Q: What are the two sequences?

A: The target is a bacterial HTH hxlR-type domain-containing protein: MVAKVEHRNRTGCPVACALDIIGDHWTLLIIRNLMFLGLHEYKEMLETEEQISSNILTLRLKMLQEAGLIASASHPESKRRKLYYLTPTGKDLIHVLVPLVLWSRRNLREHLRIPKDIDHLLETDPQAFLQETLQRLSDWERINLKTLQ

The starting binder is an antibody Fv, numbered sequentially along each chain: VH: DVQLQESGPSLVKPSQTLSLTCSVTGDSVSKMLLSWIRKFPGNRLEYMGYVDSHGDTDYNPSLKSRISITRDTSKNQYYLDLNSVTTEDTATYYCANYGGEYWGQGTLVTVSA VL: DIVLTQSPATLSVTPGNSVSLSCRASQSIGVYLHWYQQKSHESPRLLIKYVVTRLSGIPSRFRGRGRGTRFRLSINSVETEDFGMYFCQQSLQPILTFGGGTKLEIK

Q: Where does it sit?

A: On a mostly helical surface. Heavy-chain Leu33, Tyr50, Asp52 and Tyr98 surround target Lys116, with Asp52 forming a salt bridge. The light chain covers target Pro115 to Ile118 and the helix running from Glu132 to Ile143. All structures and binding effects here are predicted, and none is an experimental finding. Each round is compared with the reference, the best design so far.

Q: Tell me plainly whether heavy-chain Ser53Leu helps or harms binding.

A: It is predicted to help. In CDR-H2, serine only grazes target His120 and Glu123, whereas leucine rests against Glu123. The longer side chain may cover a little more surface. This becomes the reference.

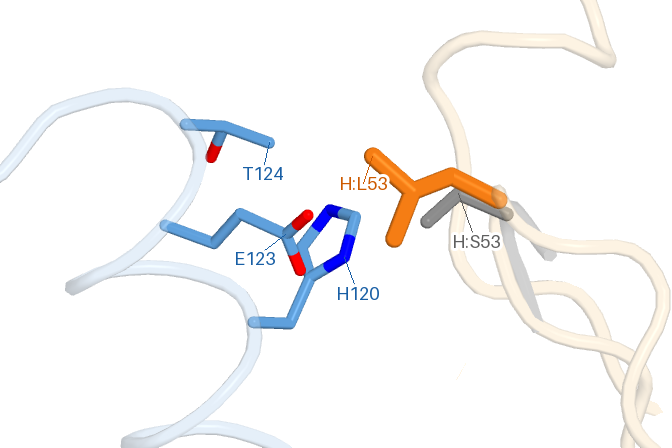
Heavy-chain Ser53Leu beside target His120, Glu123 and Thr124, with the old side chain gray, the new one orange and target residues blue. Throughout, dashed lines are the polar contacts of just the one model drawn; only those that persist from model to model count as bonds in the text.

Q: Does heavy-chain Leu53Tyr + Tyr98Gln do anything to binding?

A: Yes, it greatly weakens predicted binding. Leu53 lay against target Glu123, and Tyr98, in CDR-H3, against Lys116 and Asp117. Now no reliable bound arrangement emerges. Crowding at 53 or loss of the ring at 98 could be responsible.

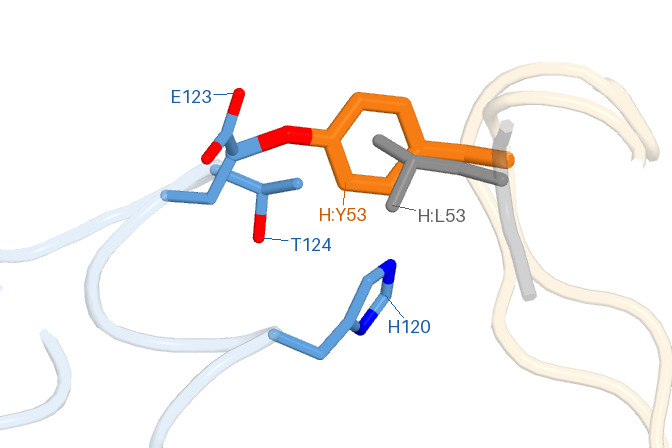
Heavy-chain Leu53Tyr with target His120, Glu123 and Thr124.

Q: Would heavy-chain Tyr98Ile + light-chain Val31Leu bind any differently from the reference?

A: Yes, far more weakly in the model. Leu31, in CDR-L1, keeps valine's contact with target Arg136 and adds Phe36, Leu37 and Gly38. But Ile98 touches only Asp117, and heavy-chain Leu33 and Asp52 also lose Lys116, salt bridge included. The disrupted lysine pocket probably outweighs the added surface, though either mutation could cause it.

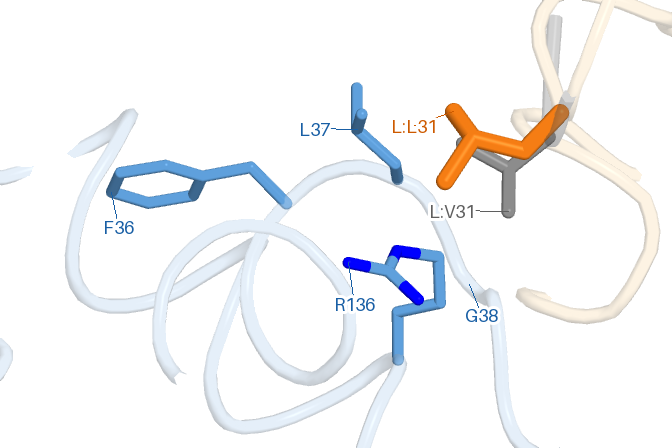
Light-chain Val31Leu with target Phe36, Leu37, Gly38 and Arg136.

Q: Quick check on heavy-chain Tyr50Met + light-chain Thr53Lys: gain, loss or wash?

A: A large predicted loss. Met50, in CDR-H2, still meets target Lys116. In CDR-L2, Thr53's hydrogen bond to target Asp139 gives way to a lysine with no stable partner, perhaps repelled by nearby Arg136. The binder shifts, picking up target Leu39 and Glu44 through light-chain Ser28 but losing heavy-chain Asp52's salt bridge.

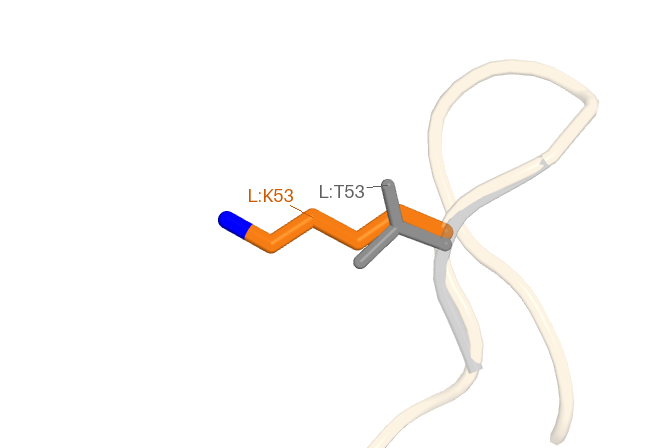
Light-chain Thr53Lys, with the old binder overlaid on the new pose and no target residue near enough to draw.

Q: Does heavy-chain Asp52Tyr help or harm?

A: It harms predicted binding severely. Aspartate paired with the positive charge of target Lys116, and with tyrosine the complex has no dependable pose. This lone mutation suggests the position needs a negative charge, a small side chain or both.

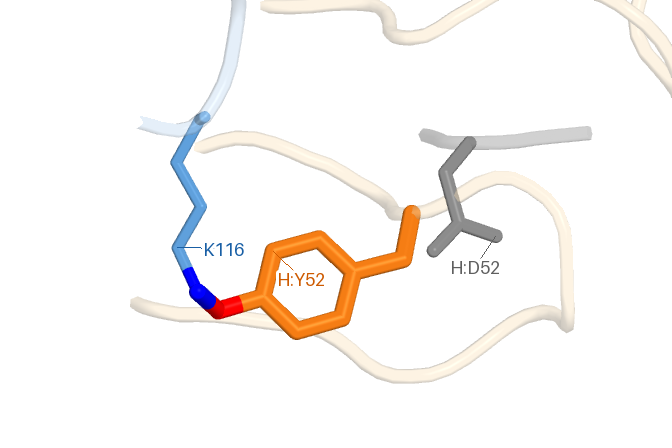
Heavy-chain Asp52Tyr with target Lys116.

Q: Does heavy-chain Leu33Lys have any effect?

A: Yes, modelled binding is much weaker. This CDR-H1 leucine lay against target Lys116 and His120, and with lysine the binder's placement becomes uncertain. A positive charge beside Lys116 is presumably a poor substitute for hydrophobic packing.

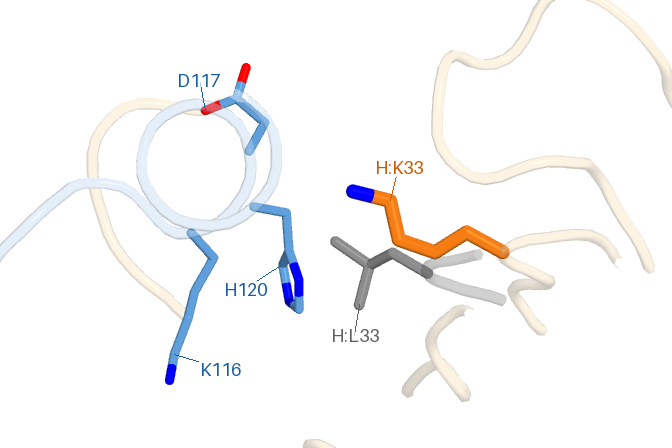
Heavy-chain Leu33Lys with target Lys116, Asp117 and His120.

Q: Would light-chain Gly30Ala + Ser91Gly bind differently?

A: Yes, it is expected to bind more weakly. Position 30, in CDR-L1, loses its faint touch on target Leu37, and 91, in CDR-L3, stops brushing Asp117. Light-chain Tyr50 also loses its hydrogen bond to Asp117, while Val31 and Val52 come away from Arg136 and Asp139. Altered loop flexibility may unsettle these neighbors.

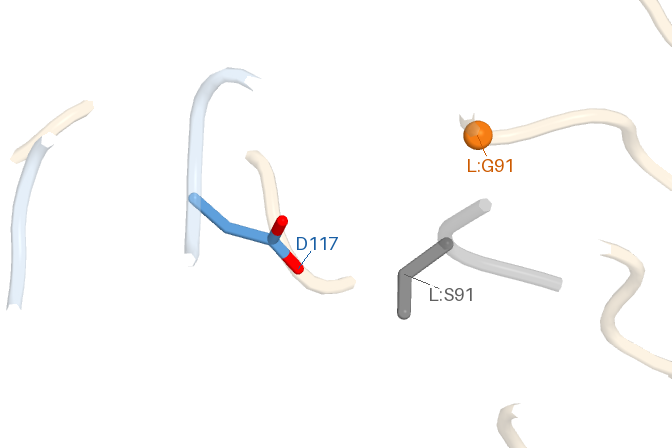
Light-chain Ser91Gly with target Asp117.

Q: Light-chain Tyr32Phe + Val51Glu: gain, loss or wash?

A: A large predicted gain. Phe32, in CDR-L1, covers target Pro115 and Ile118 as tyrosine did, and dropping the hydroxyl may suit that nonpolar patch. In CDR-L2, Val51 had no lasting contact, and Glu51 just skims Trp140.

Hydrogen bonds appear from light-chain Val31 to target Leu37, Gly68 to Glu44, and Ser91 to Asp117. Light-chain Arg54 is no longer near the like charge of target Arg142, although Arg67's salt bridge to Glu41 and Tyr50's packing on Arg136 disappear. The light chain seems to seat better, but neither mutation can take sole credit. Both join the reference.

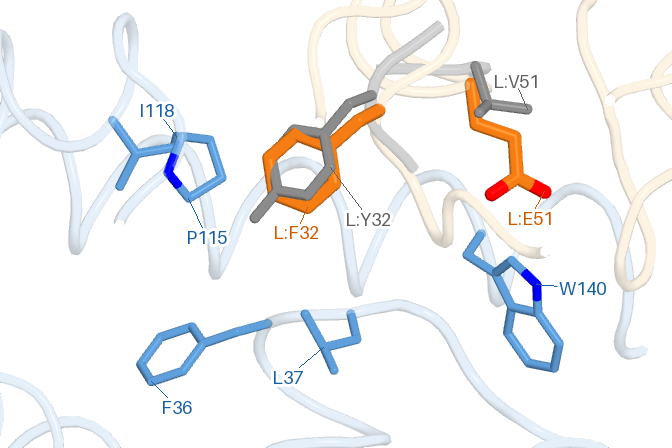
Light-chain Tyr32Phe + Val51Glu with target Phe36, Leu37, Pro115, Ile118 and Trp140.

Q: Plainly, does heavy-chain Tyr98Glu + light-chain Thr53Lys help or harm?

A: It does major harm in the prediction. Glu98 keeps target Lys116 but loses Asp117, whose charge may repel it. Lys53 again gives up the Asp139 hydrogen bond and finds no partner. Light-chain Ser28 gains contacts, but Lys49 loses its salt bridge to target Glu132. Either mutation could be the cause.

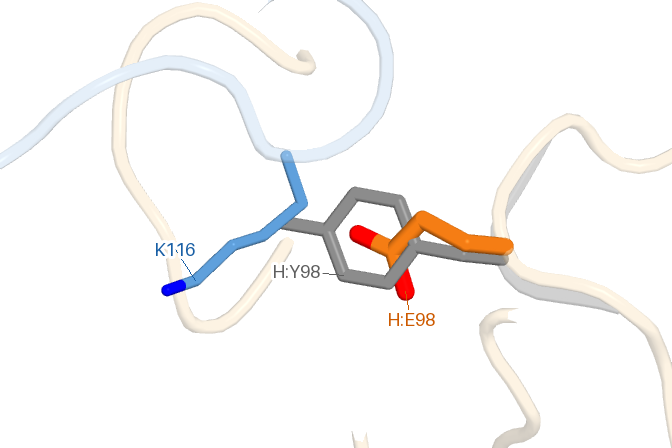
Heavy-chain Tyr98Glu with target Lys116, the old binder overlaid on the new pose.

Q: Does heavy-chain Tyr98His + light-chain Lys49Asn do anything?

A: Not really, it is predicted to be neutral. His98 keeps tyrosine's contacts with target Lys116 and Asp117. It and the heavy-chain Gly99 backbone now hydrogen-bond to Asp117, replacing light-chain Tyr50 and Ser91. Asn49, in the framework, loses the Glu132 salt bridge. A flat ring may be what matters at 98, though gains and losses could be cancelling. The reference stays.

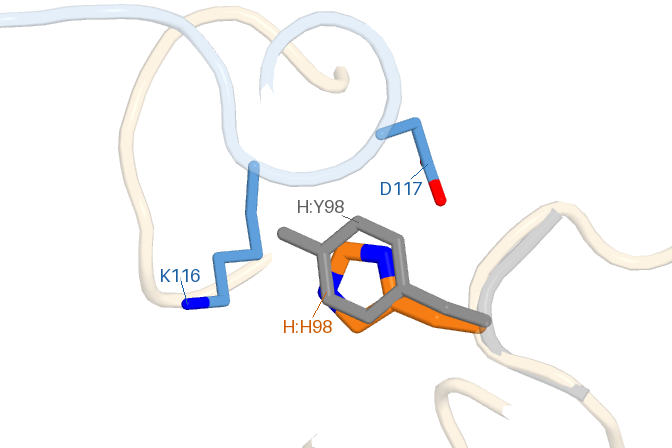
Heavy-chain Tyr98His with target Lys116 and Asp117.

Q: Would light-chain Gly30Tyr + Thr53Val bind differently from the reference?

A: Yes, more strongly in the model. Where glycine hardly reached target Leu37 and Leu39, Tyr30 lies against both, plausibly burying hydrophobic surface. Val53 trades the Asp139 hydrogen bond for packing on Arg136, so that bond appears dispensable. Light-chain Arg67 regains its Glu41 salt bridge and hydrogen-bonds to His75, though it nears positive Arg81. The pair is carried forward, with their separate contributions unknown.

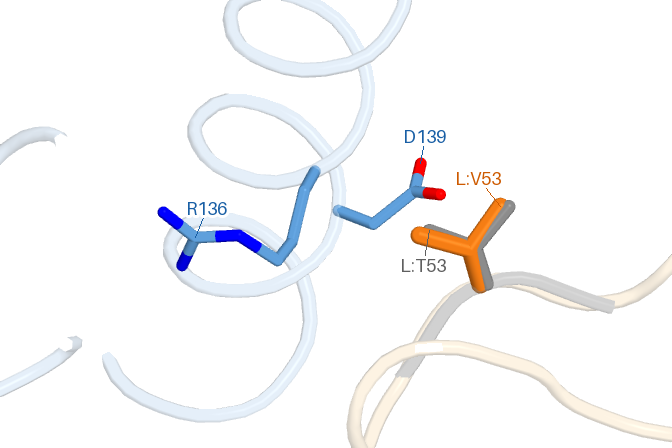
Light-chain Thr53Val with target Arg136 and Asp139.

Q: Heavy-chain Leu53Pro + light-chain Val53Ile: gain, loss or wash?

A: A predicted wash. Heavy-chain Leu53 by now touches target His120 and Glu123, and proline keeps only His120. Light-chain Ile53 sits on Arg136 as valine did, joined by Val52. Both positions seem to have some latitude, and the reference stands.

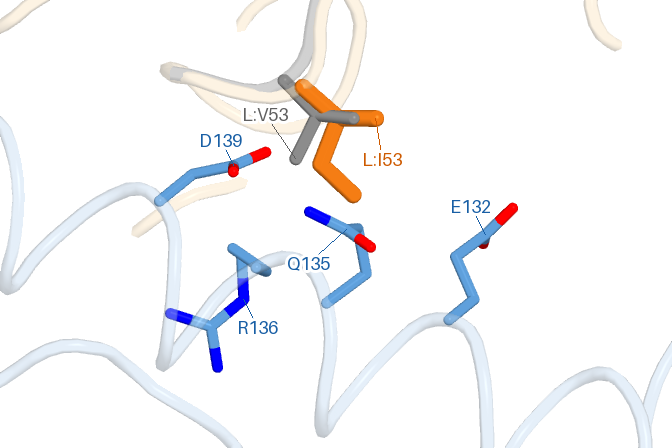
Light-chain Val53Ile with target Glu132, Gln135, Arg136 and Asp139.

Q: Does light-chain Val53Ile + Pro94Met help or harm?

A: Neither, really, according to the model. Ile53 again preserves the contact with target Arg136, and position 94, in CDR-L3, makes no lasting contact as either residue. Light-chain Tyr50 and Val52 add packing on Glu132 and Arg136 without evident benefit, so neither mutation is kept.

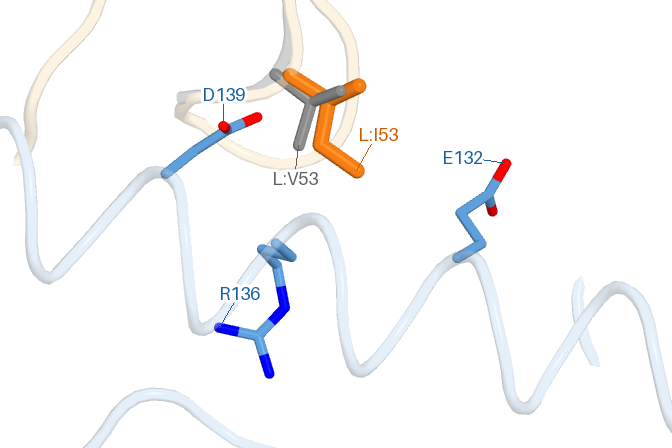
Light-chain Val53Ile with target Glu132, Arg136 and Asp139.

Q: Does heavy-chain Tyr50Ile + light-chain Leu92Asp change binding at all?

A: Yes, it is predicted to weaken it. Ile50 still touches target Lys116, and Asp92, in CDR-L3, brushes Pro115 as leucine did. Heavy-chain Asp58 now meets Lys116, but Asp52 loses its salt bridge, as in the round with Tyr50Met. The tyrosine ring may hold the lysine in place, although neither replacement appears alone.

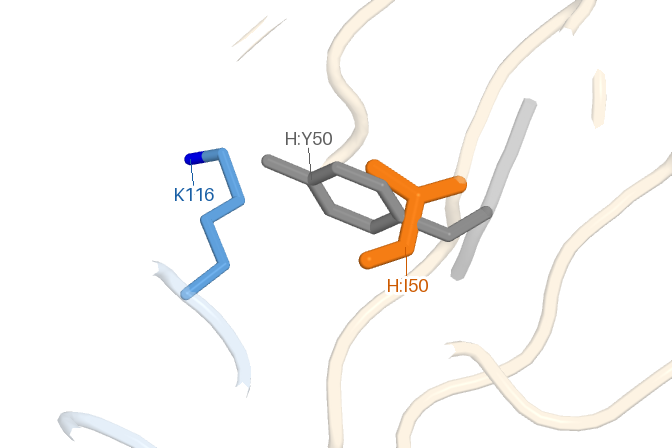
Heavy-chain Tyr50Ile with target Lys116.

Q: Would light-chain Leu92Ile bind any differently?

A: No, predicted binding is essentially unchanged. Both side chains only graze target Pro115, so reshaping this peripheral residue probably matters little. Light-chain Val52 gains target Arg136 while Arg65 loses Ile143. The reference is unchanged.

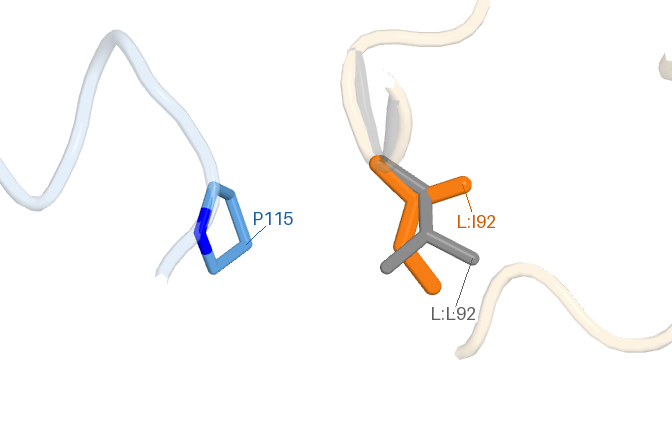
Light-chain Leu92Ile with target Pro115.

Q: Quick check on heavy-chain Leu53Ser: gain, loss or wash?

A: A wash in the prediction, so leucine stays. Restoring serine reduces the packing on target His120 and Glu123 to a light touch. The contacts don't explain why leucine helped earlier yet is dispensable here, though the altered light chain may make it less necessary.

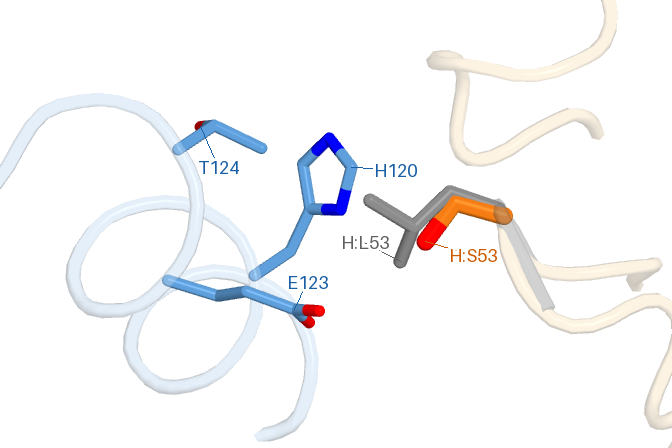
Heavy-chain Leu53Ser with target His120, Glu123 and Thr124.

Q: Which design comes out best overall?

A: It carries heavy-chain Ser53Leu and light-chain Gly30Tyr + Tyr32Phe + Val51Glu + Thr53Val. It is predicted to bind far better than the start, with a confidently modelled interface: VH: DVQLQESGPSLVKPSQTLSLTCSVTGDSVSKMLLSWIRKFPGNRLEYMGYVDLHGDTDYNPSLKSRISITRDTSKNQYYLDLNSVTTEDTATYYCANYGGEYWGQGTLVTVSA VL: DIVLTQSPATLSVTPGNSVSLSCRASQSIYVFLHWYQQKSHESPRLLIKYEVVRLSGIPSRFRGRGRGTRFRLSINSVETEDFGMYFCQQSLQPILTFGGGTKLEIK

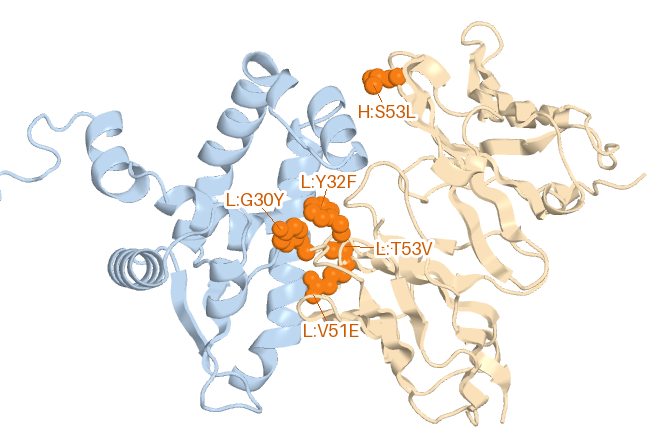
The final complex, with the target pale blue, the binder pale orange and side chains that differ from the start as orange spheres.

Q: So what does this target want from a binder?

A: The predictions favor an intact pocket around target Lys116. On the heavy chain, that means hydrophobic Leu33, small acidic Asp52, and probably Tyr50 and a ring at 98, either tyrosine or histidine. Target Asp117 takes hydrogen bonds, here from light-chain Tyr50 and Ser91.

On the light chain, they favor Tyr30 over target Leu37 and Leu39, Phe32 over Pro115 and Ile118, and valine or isoleucine at 53 against Arg136. Glu51 belongs with these, though all these gains come from pairs. Heavy-chain 53 accepts leucine, serine or proline, and light-chain 92 and 94 tolerate the nonpolar swaps tried.

They argue against lysine at heavy-chain 33 and tyrosine at heavy-chain 52. Less certainly, they disfavor lysine at light-chain 53, the light-chain Gly30Ala + Ser91Gly pair, and removing the rings at heavy-chain 50 or 98. In these models, extra contacts at the rim never make up for losing the salt bridge to Lys116.